Client: The target is the hemerythrin domain-containing protein from unclassified Minwuia.
Target sequence: MTAQMTAEADSESSFRAEHDLIRAVCDRLEAIADALPVVPRRESFSELITLLQFGIPAHCRHEEAALKEALGRSKEGQAWLRQAAGLIIEEHHDNETIMLELAEALEEYGTRQDPARADALGYLIRHFFSQMRRHMAWEDQVIAELRLIRR
Starting nanobody sequence: QVQLVESGGGSVQAGGSLRLSCAASGNKYPFVAMGWFRQGPGKEREGVASILSLNGTTYYTDSVKGRFTISQDNAKNTIYLQMNSLKPEDTAMYFCAGTFDLVGRYLQASGFDYWGRGTQVTVSS

In silico complex, binder last:
């Protein structure tokens, strides 16, 4: 491994590890939605609520800082990349709104387990993980292009 | 008030073992990540090991791989560090740390917001 490949792998590994954990959140949420209205007693929403309320928003700010730094170093002619970064930041805002609603719904359902609320929770869960999976898929491409420009 | 309390430190001969514990309290939800850091005499504080609460993914600094094992008991809000094959170079104050942030700096002190007071580990030759 060359020093260049190691440096690129370190940066990509950081976002990749964070995205892998977010994918694990999406997978856990999908399993919950598939089982509703039934939730196993041992299944804990606490780790999911932490990630929705604090962890994923912090990841979003980390990515936004990295995008801003990379764009500050880029040539004037990278207008498409500035537009793509702007859309990523806008999607972070939209996703965080959904995450707040989802964390509240998970806390309420974890406490009361009211079957009448299962359909609403399931809809919100599926909306979130579908949107987050799409977001990460195209975000990964933008981040990869930023590395090439940094050269 | 979030608190992290370390225990299990002490003195041991080279080649020996110790197990550290860190109990968290006062947090409504579990940390995203918890970890162990150490600071030797005249040295900077360095990451040793960390663990992600959701899926148990672990990270280790190279000098402890194969000798140290981090683990968690989420029901007790506690992490452990099993330290085997201890060397004099492992002598340090060991600190427990926690964060609610999902930021991929799990062996860097800047990635953690909550800290314990530390427990001393001394390895004699």
């Amino acid at each position: 491994m060359t020093a260049q490949m190691t440096a690129e792998a370190d940066s990509e590994s950081s976002f990749r590890a964070e995205h892998d954990l977010i994918r694990a959140v999406c997978d856990r949420l999908e399993a919950i939605a598939d089982a509703l209205p039934v939730v196993p007693r041992r299944e804990s929403f606490s780790e999911l609520i932490t990630l929705l309320q604090f962890g994923i928003p912090a990841h979003c700010r980390h990515e936004e800082a990295a995008l801003k730094e990379a764009l500050g170093r880029s040539k004037e002619g990278q207008a498409w990349l500035r537009q793509a970064a702007g859309l990523i930041i806008e999607e972070h805002h939209d996703n965080e709104t959904i995450m707040l609603e989802l964390a509240e719904a998970l806390e309420e359902y974890g406490t009361r387990q009211d079957p009448a609320r299962a359909d609403a929770l399931g809809y919100l869960i599926r909306h979130f993980f579908s949107q987050m999976r799409r977001h990460m898929a195209w975000e990964d491409q933008v981040i990869a292009e930023l590395r090439l420009i940094r050269r | 008030q979030v608190q992290l309390v370390e225990s299990g430190g002490g003195s041991v001969q080279a080649g020996g073992s110790l197990r550290l514990s860190c109990a968290a309290s006062g947090n409504k939800y579990p940390f995203v990540a918890m970890g162990w850091f150490r600071q030797g005499p005249g040295k900077e504080r360095e990451g040793v090991a960390s663990i992600l609460s959701l899926n148990g993914t672990t990270y280790y600094t190279d000098s402890v791989k194969g000798r140290f094992t981090i683990s968690q008991d989420n029901a007790k809000n506690t992490i452990y560090l099993q330290m085997n094959s201890l060397k004099p170079e492992d002598t340090a104050m060991y600190f427990c740390a926690g964060t609610f942030d999902l930021v991929g700096r799990y062996l860097q002190a800047s990635g953690f917001d909550y800290w314990g007071r530390g427990t001393q580990v001394t390895v004699s030759s």

Consultant: Everything here, structures and outcomes alike, is computed rather than measured: a model scores each interface, and that score stands in for binding. Residue numbers run straight along each chain.

Client: Take the starting nanobody as the baseline. The first mutant carries two edits, S53D in CDR2 and L102R in CDR3. What do they do to the interaction with the target?

Consultant: They loosen it severely, by prediction. In the baseline, the binder's Leu102 nestles among the target's Glu18, Leu21, Ile22, Gly55, Ile56 and His59, and its backbone hydrogen-bonds with the backbones of Gly55 and His59. Ser53 only grazes the target's Glu47. With both edits in place, the model no longer settles on a reliable arrangement. A likely reason is that charge suits neither spot: Arg102 would face a largely greasy pocket, and Asp53 would sit near an acidic residue. The pair was tested together, so the blame can't be divided. The baseline stays the starting design.

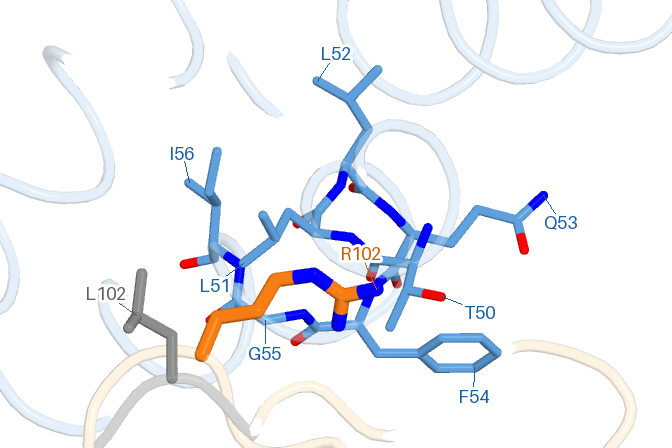
L102R, with the old side chain in gray, the new one in orange and target residues including Leu51, Phe54, Gly55 and Ile56 in blue. Throughout, dashed lines are the polar contacts of just the one model drawn; the discussion ignores those that don't recur across predictions.

Client: Next, V103T, one residue along in CDR3. How does this mutant bind the target compared with the baseline?

Consultant: It is predicted to bind far more weakly. The binder's Val103 rests against the target's Ala58 and His62. Once it becomes Thr, the model offers no dependable placement, so there are no new contacts to compare. Thr is close to Val in size but more polar, which may suit the neighborhood of Ala58 less well. That is only an inference, and the size of the loss is hard to account for from such a small change. Val103 stays.

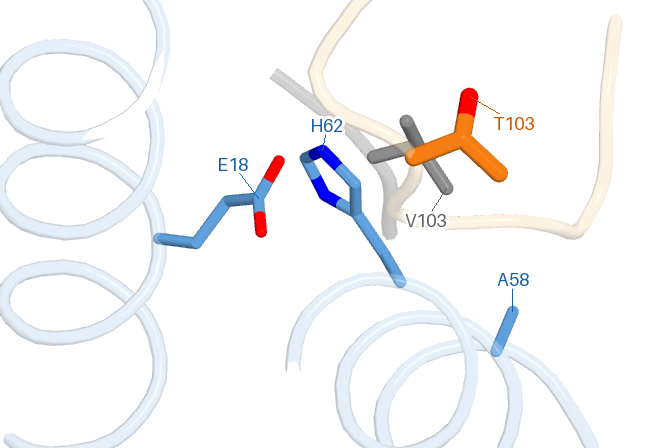
V103T beside the target's Glu18, Ala58 and His62.

Client: Now L54M in CDR2. Tighter or looser binding?

Consultant: Looser, the model predicts, though not drastically. The binder's Leu54 sits against the target's Leu21, Ala24, Val25 and Leu51. Met54 keeps Leu21, Val25 and Leu51, gives up Ala24, and reaches Arg28 and Leu48. Nearby, the binder's Tyr29 gains Thr50 and its Asn55 gains Leu21. By contacts alone this looks like a fair trade, so they don't explain the loss. One possibility is that Met, being more flexible, pays more to be held in place. The baseline keeps Leu54.

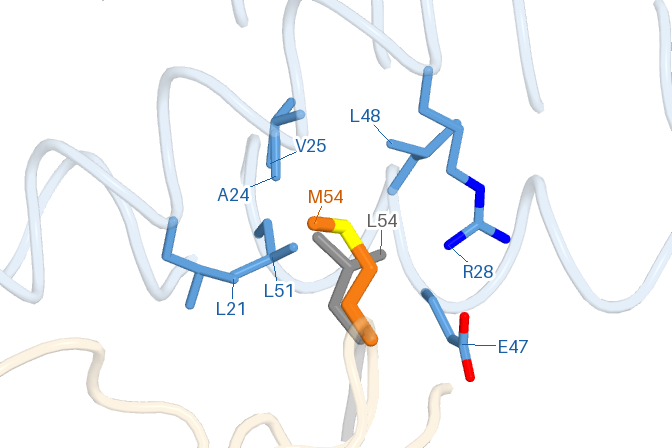
L54M among the target's Leu21, Ala24, Val25, Arg28, Glu47, Leu48 and Leu51.

Client: Back to CDR3 with L102F. Is it a neutral change as far as binding goes?

Consultant: No, it's detrimental, and heavily so in the prediction. Leu102 has the same surroundings as before: Glu18, Leu21, Ile22, Gly55, Ile56 and His59 on the target, plus the paired backbone hydrogen bonds. With Phe there, the model finds no trustworthy pose. Phe is still greasy, so loss of hydrophobic character can't be the cause; its bulk may simply be too much for the space Leu fills. The baseline is unchanged.

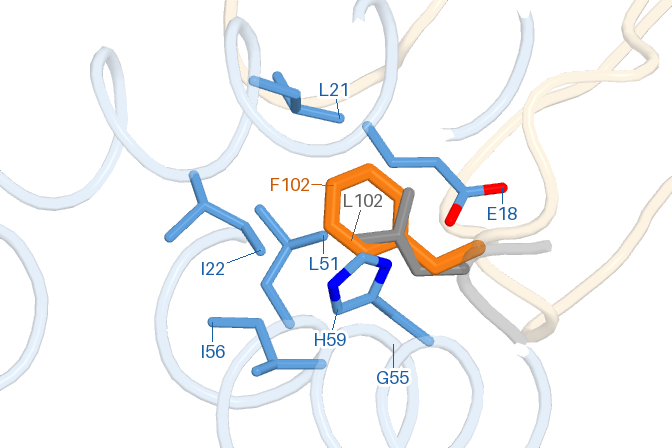
L102F near the target's Glu18, Leu21, Ile22, Leu51, Gly55, Ile56 and His59.

Client: The following mutant pairs P30V in CDR1 with D101K in CDR3. What do these edits do to the interaction?

Consultant: They tighten it, by prediction. At the edited positions, little seems to change. Val30 touches the target's Ser46 and Glu47 and keeps the backbone hydrogen bond to Thr50, just as Pro30 did, and Lys101 still touches Ala58, as Asp101 did. The visible shift is in the binder's Tyr29, which leaves Ser46, Ile49 and its hydrogen bond to Glu107 for Thr50, Phe54 and a hydrogen bond to Gln53. The contacts don't show which edit brings the gain. Both are carried forward, so the baseline now has Val30 and Lys101.

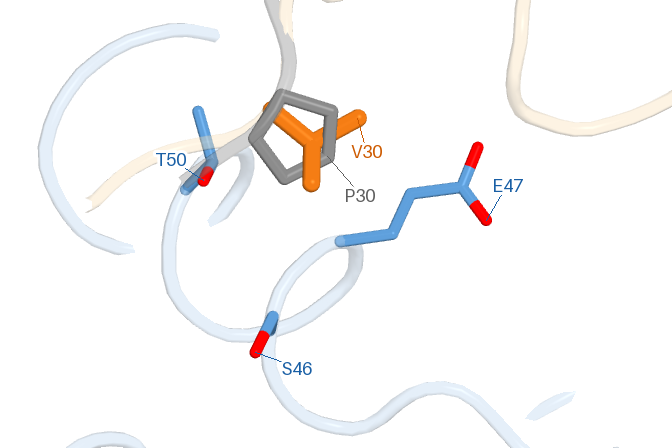
P30V beside the target's Ser46, Glu47 and Thr50.

Client: On that new baseline, L54F in CDR2. How does it bind compared with the baseline?

Consultant: It is predicted to bind more tightly. In this baseline, Leu54 touches the target's Leu21, Ala24, Val25, Arg28, Glu47 and Leu51, with backbone hydrogen bonds to Arg28 and Glu47. Phe54 keeps all those side-chain neighbors and adds Leu48, while its backbone holds on to Glu47 but lets go of Arg28. The larger aromatic ring probably covers more of this greasy patch, which would outweigh the lost hydrogen bond. Phe54 joins Val30 and Lys101 in the baseline.

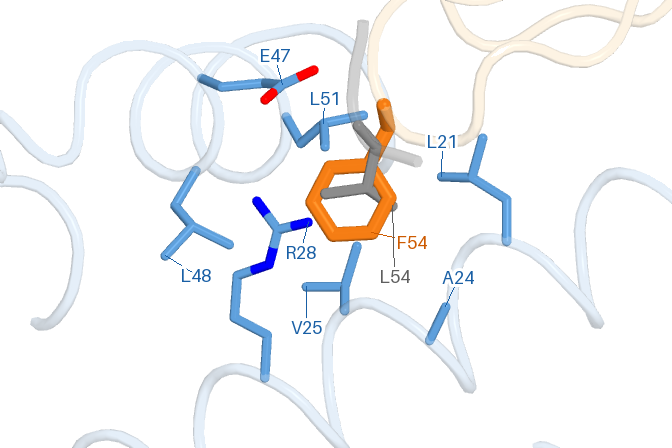
L54F among the target's Leu21, Ala24, Val25, Arg28, Glu47, Leu48 and Leu51.

Client: Then V30L and L102T together. Tighter or looser?

Consultant: Looser, and by a wide margin in the prediction. Val30 was touching the target's Ser46 and Glu47, with its backbone bonded to Thr50. Leu102 was set among Glu18, Leu21, Ile22, Gly55 and His59, with a backbone pairing to Gly55. The model can't place the double mutant with any assurance. Thr102 would bring a smaller, more polar side chain to a mostly greasy site, which may matter, but this mutant alone can't separate it from Leu30. Neither edit is kept.

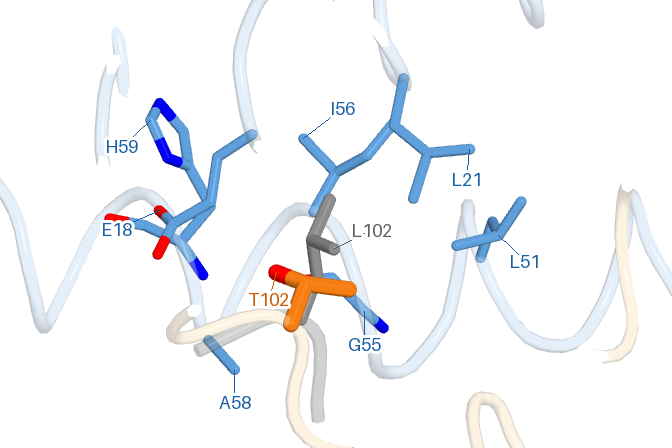
L102T near the target's Glu18, Leu21, Leu51, Gly55, Ile56, Ala58 and His59.

Client: What about L102T by itself, with Val30 left in place? Is that neutral?

Consultant: No, it's detrimental, and strongly so by prediction. This time there is a pose to read. Thr102 touches only the target's Gly55, and its side chain hydrogen-bonds to that residue's backbone. Gone are Glu18, Leu21, Ile22 and His59, along with the backbone-to-backbone bond to Gly55. The binder's Ser53 also loses a hydrogen bond to Glu47. Thr is probably too small and polar to replace Leu's greasy contacts. So L102T is enough to do the damage alone, while V30L remains unjudged. The baseline holds.

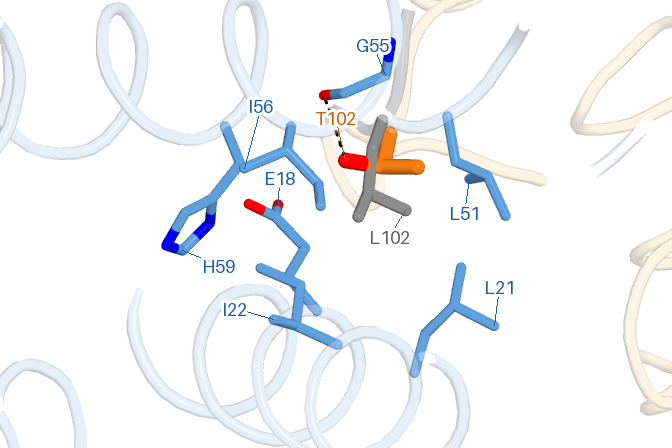
L102T alone, near the target's Glu18, Leu21, Ile22, Leu51, Gly55, Ile56 and His59.

Client: Another CDR3 pair: F100L and L102W. What do they do to the interaction?

Consultant: They loosen it greatly, by prediction. Leu100 keeps the target's Phe54 and the backbone pairing with Gly55, but loses Thr50. Trp102 keeps Glu18, Leu21, Ile22 and Gly55 and picks up Leu51 and Ile56, yet loses His59 and its own backbone pairing with Gly55. Elsewhere, the binder's Asn55 gains Leu21 and its Phe54 drops Leu48. Trp's bulk may push the loop off its preferred backbone contact, but the two edits came together and neither can be singled out. Phe100 and Leu102 remain.

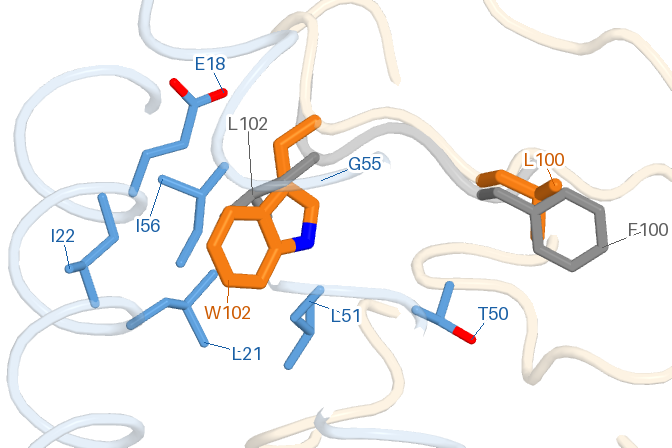
L102W and F100L near the target's Glu18, Leu21, Ile22, Thr50, Leu51, Gly55 and Ile56.

Client: Over to CDR1, with Y29N and V32I in one mutant. How does it bind compared with the baseline?

Consultant: More weakly, the model predicts, though this isn't a collapse. Tyr29 hydrogen-bonds to the target's Gln53 and lies against Phe54. Asn29 keeps both, and adds a hydrogen bond and contact with Thr50. Ile32 keeps Leu51 and also reaches Thr50. The losses are elsewhere: Val30 leaves Ser46, Ser53 loses its hydrogen bond to Glu47, and Phe54 leaves Glu47. Losing Tyr's aromatic ring beside the target's Phe54 may contribute, but the pair hides each edit's share. Neither is adopted.

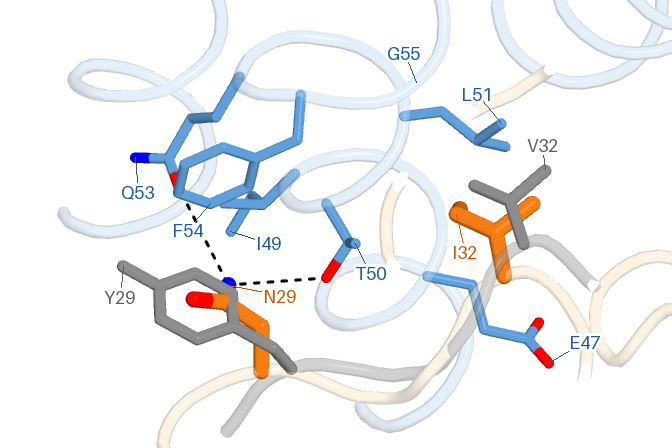
Y29N and V32I near the target's Glu47, Ile49, Thr50, Leu51, Gln53, Phe54 and Gly55.

Client: Y29D, on its own. Tighter or looser?

Consultant: Looser, and very much so in the prediction. Tyr29's hydrogen bond to Gln53 and its contact with Phe54 have no modelled replacement, because the model gives no firm pose with Asp there. Asp is small and negatively charged, so it can't offer Phe54 an aromatic partner; that is a plausible reason rather than a demonstrated one. Tyr29 stays in the baseline.

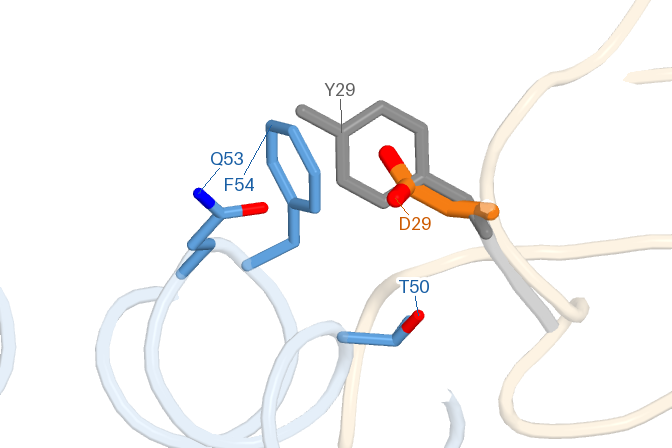
Y29D beside the target's Thr50, Gln53 and Phe54.

Client: Y59L, in CDR2. Is it a neutral change?

Consultant: Yes, neutral, or near enough, by prediction. The binder's Tyr59 lies at the margin, just brushing the target's Ala17, and Leu59 makes no lasting contact at all. A hydrogen bond appears between the binder's Arg105 and the target's His62, without any clear benefit. A residue that contributes so little can presumably be swapped at little cost. With no gain to justify it, the baseline retains Tyr59.

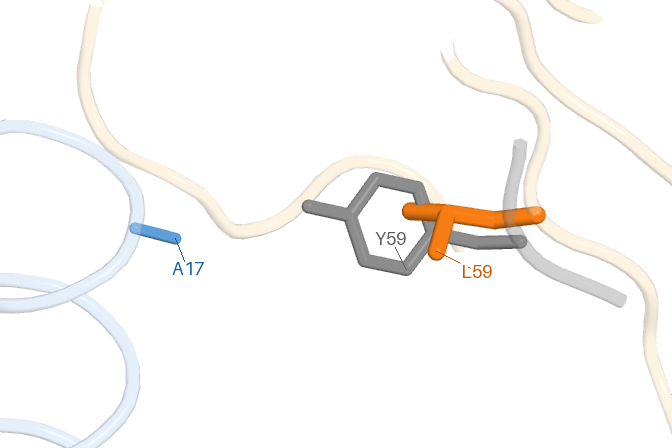
Y59L near the target's Ala17.

Client: Now Y29F with V30P, which puts the original Pro back at 30. What do they do to the interaction?

Consultant: They loosen it, by prediction, to a plain but not extreme degree. Phe29 moves to the target's Ser46 and Ile49, giving up Phe54 and the hydrogen bond to Gln53. Pro30 keeps Val30's contacts with Ser46 and Glu47 and the backbone bond to Thr50. Around them, Ser53 loses its hydrogen bond to Glu47, Lys76 its salt bridge to Glu47, and Phe54 its contact with Leu21. Phe lacks Tyr's hydroxyl, which may explain the lost bond to Gln53, but Pro30 could share in the overall loss. The baseline keeps Tyr29 and Val30.

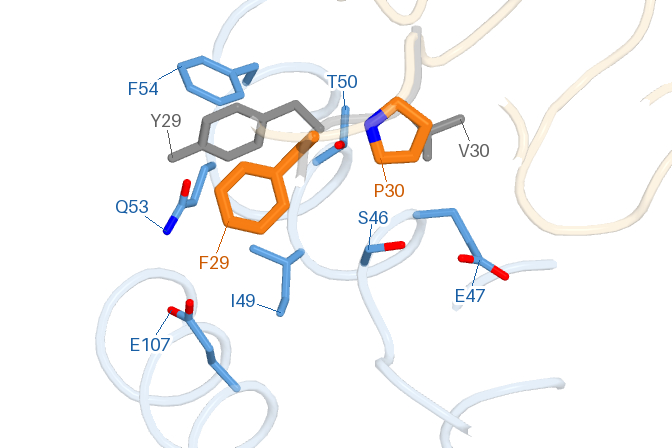
Y29F and V30P near the target's Ser46, Glu47, Ile49, Thr50, Gln53, Phe54 and Glu107.

Client: V32M and F100V come next, as a pair. How does that mutant bind compared with the baseline?

Consultant: Far more weakly, according to the prediction. Yet the contacts look almost intact. Met32 keeps the target's Leu51 and adds Thr50; Val100 keeps Thr50, Phe54 and the backbone pairing with Gly55. The one listed loss is between the binder's Phe54 and the target's Leu48. That hardly accounts for so large a drop. Val100 is smaller than Phe and may fill the site less fully, but the pair leaves this open. Val32 and Phe100 stay.

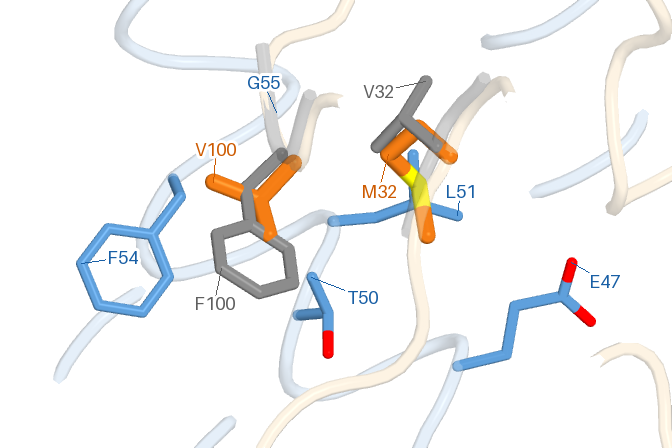
F100V and V32M near the target's Glu47, Thr50, Leu51, Phe54 and Gly55.

Client: Y106E, near the end of CDR3. Tighter or looser?

Consultant: Looser, by a large predicted margin. Tyr106 makes only light contact with the target's Glu18, and Glu106 makes equally light contact with Leu21. The rest of the interface shifts too: Leu102 gains Leu51, but Ser53 loses its hydrogen bond to Glu47, and Phe54 loses Leu21 and Arg28. Putting a negative charge close to the acidic Glu18 is a likely problem. Tyr106 is retained.

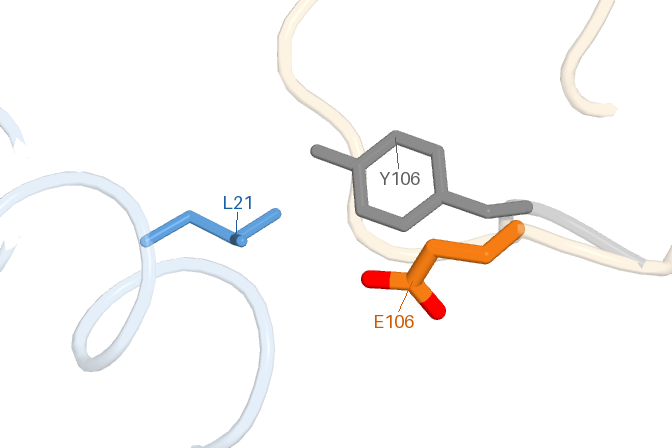
Y106E near the target's Leu21.

Client: V103T once more, this time on the baseline with Val30, Phe54 and Lys101. Is it neutral here?

Consultant: No, it's beneficial, by prediction, the reverse of its result on the starting design. Val103's contacts with Ala58 and His62 give way to a hydrogen bond from Thr103's backbone to His62. Nearby, Asn55 gains Leu21, and Leu102 gains Leu51 and Ile56 while losing Ile22. The better-placed neighbors may be what helps, but the contacts don't reveal which earlier edit makes Thr acceptable. Thr103 enters the baseline.

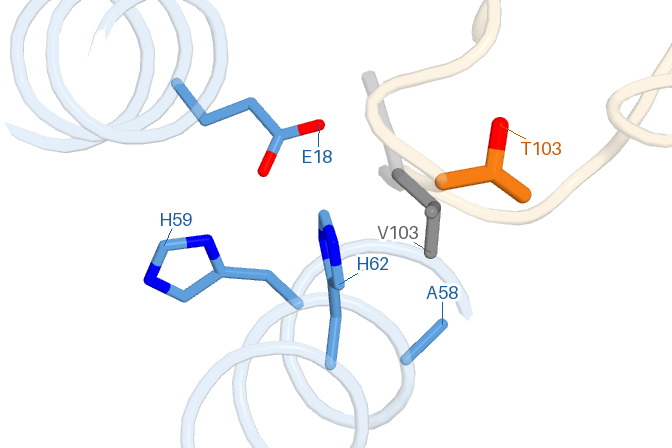
V103T near the target's Glu18, Ala58, His59 and His62.

Client: Which design stands as the overall best?

Consultant: This last one, carrying P30V, L54F, D101K and V103T. It is predicted to bind far more tightly than the starting nanobody.
Final nanobody sequence: QVQLVESGGGSVQAGGSLRLSCAASGNKYVFVAMGWFRQGPGKEREGVASILSFNGTTYYTDSVKGRFTISQDNAKNTIYLQMNSLKPEDTAMYFCAGTFKLTGRYLQASGFDYWGRGTQVTVSS

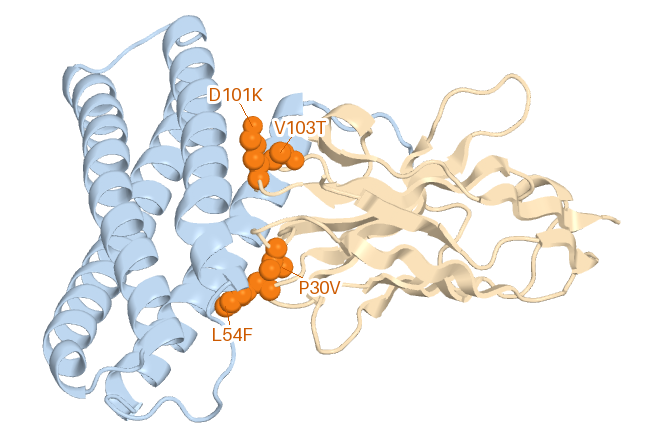
The whole final complex, with the target in pale blue, the binder in pale orange and the side chains that differ from the start as orange spheres.

Client: So what does this target want from a binder?

Consultant: The predictions favor a greasy core with polar contacts around it. At 102, keep Leu: Thr and Phe each fail alone, and Arg and Trp fail in company, so polarity, charge and extra bulk all look risky. At 54, a broad aromatic suits the patch formed by the target's Leu21, Ala24, Val25, Leu48 and Leu51; Phe beats Leu, and Met falls short of Leu.

At 29, Tyr serves best, combining an aromatic face for the target's Phe54 with a hydrogen bond to Gln53. Avoid Asp there; Asn and Phe also look poorer, though each was tested with a partner. At 106, keep Tyr and avoid the negative charge of Glu near the target's Glu18.

Other positions call for more caution. Val30 and Lys101 are favored as a pair, without separate credit. Val32 and Phe100 are sensible to keep, but their replacements were only tried in combinations. Position 103 depends on its surroundings: Val is favored in the starting design, Thr in the improved one, so an edit that fails once can merit another look after its neighbors change. Position 59, at the edge, appears tolerant of Leu.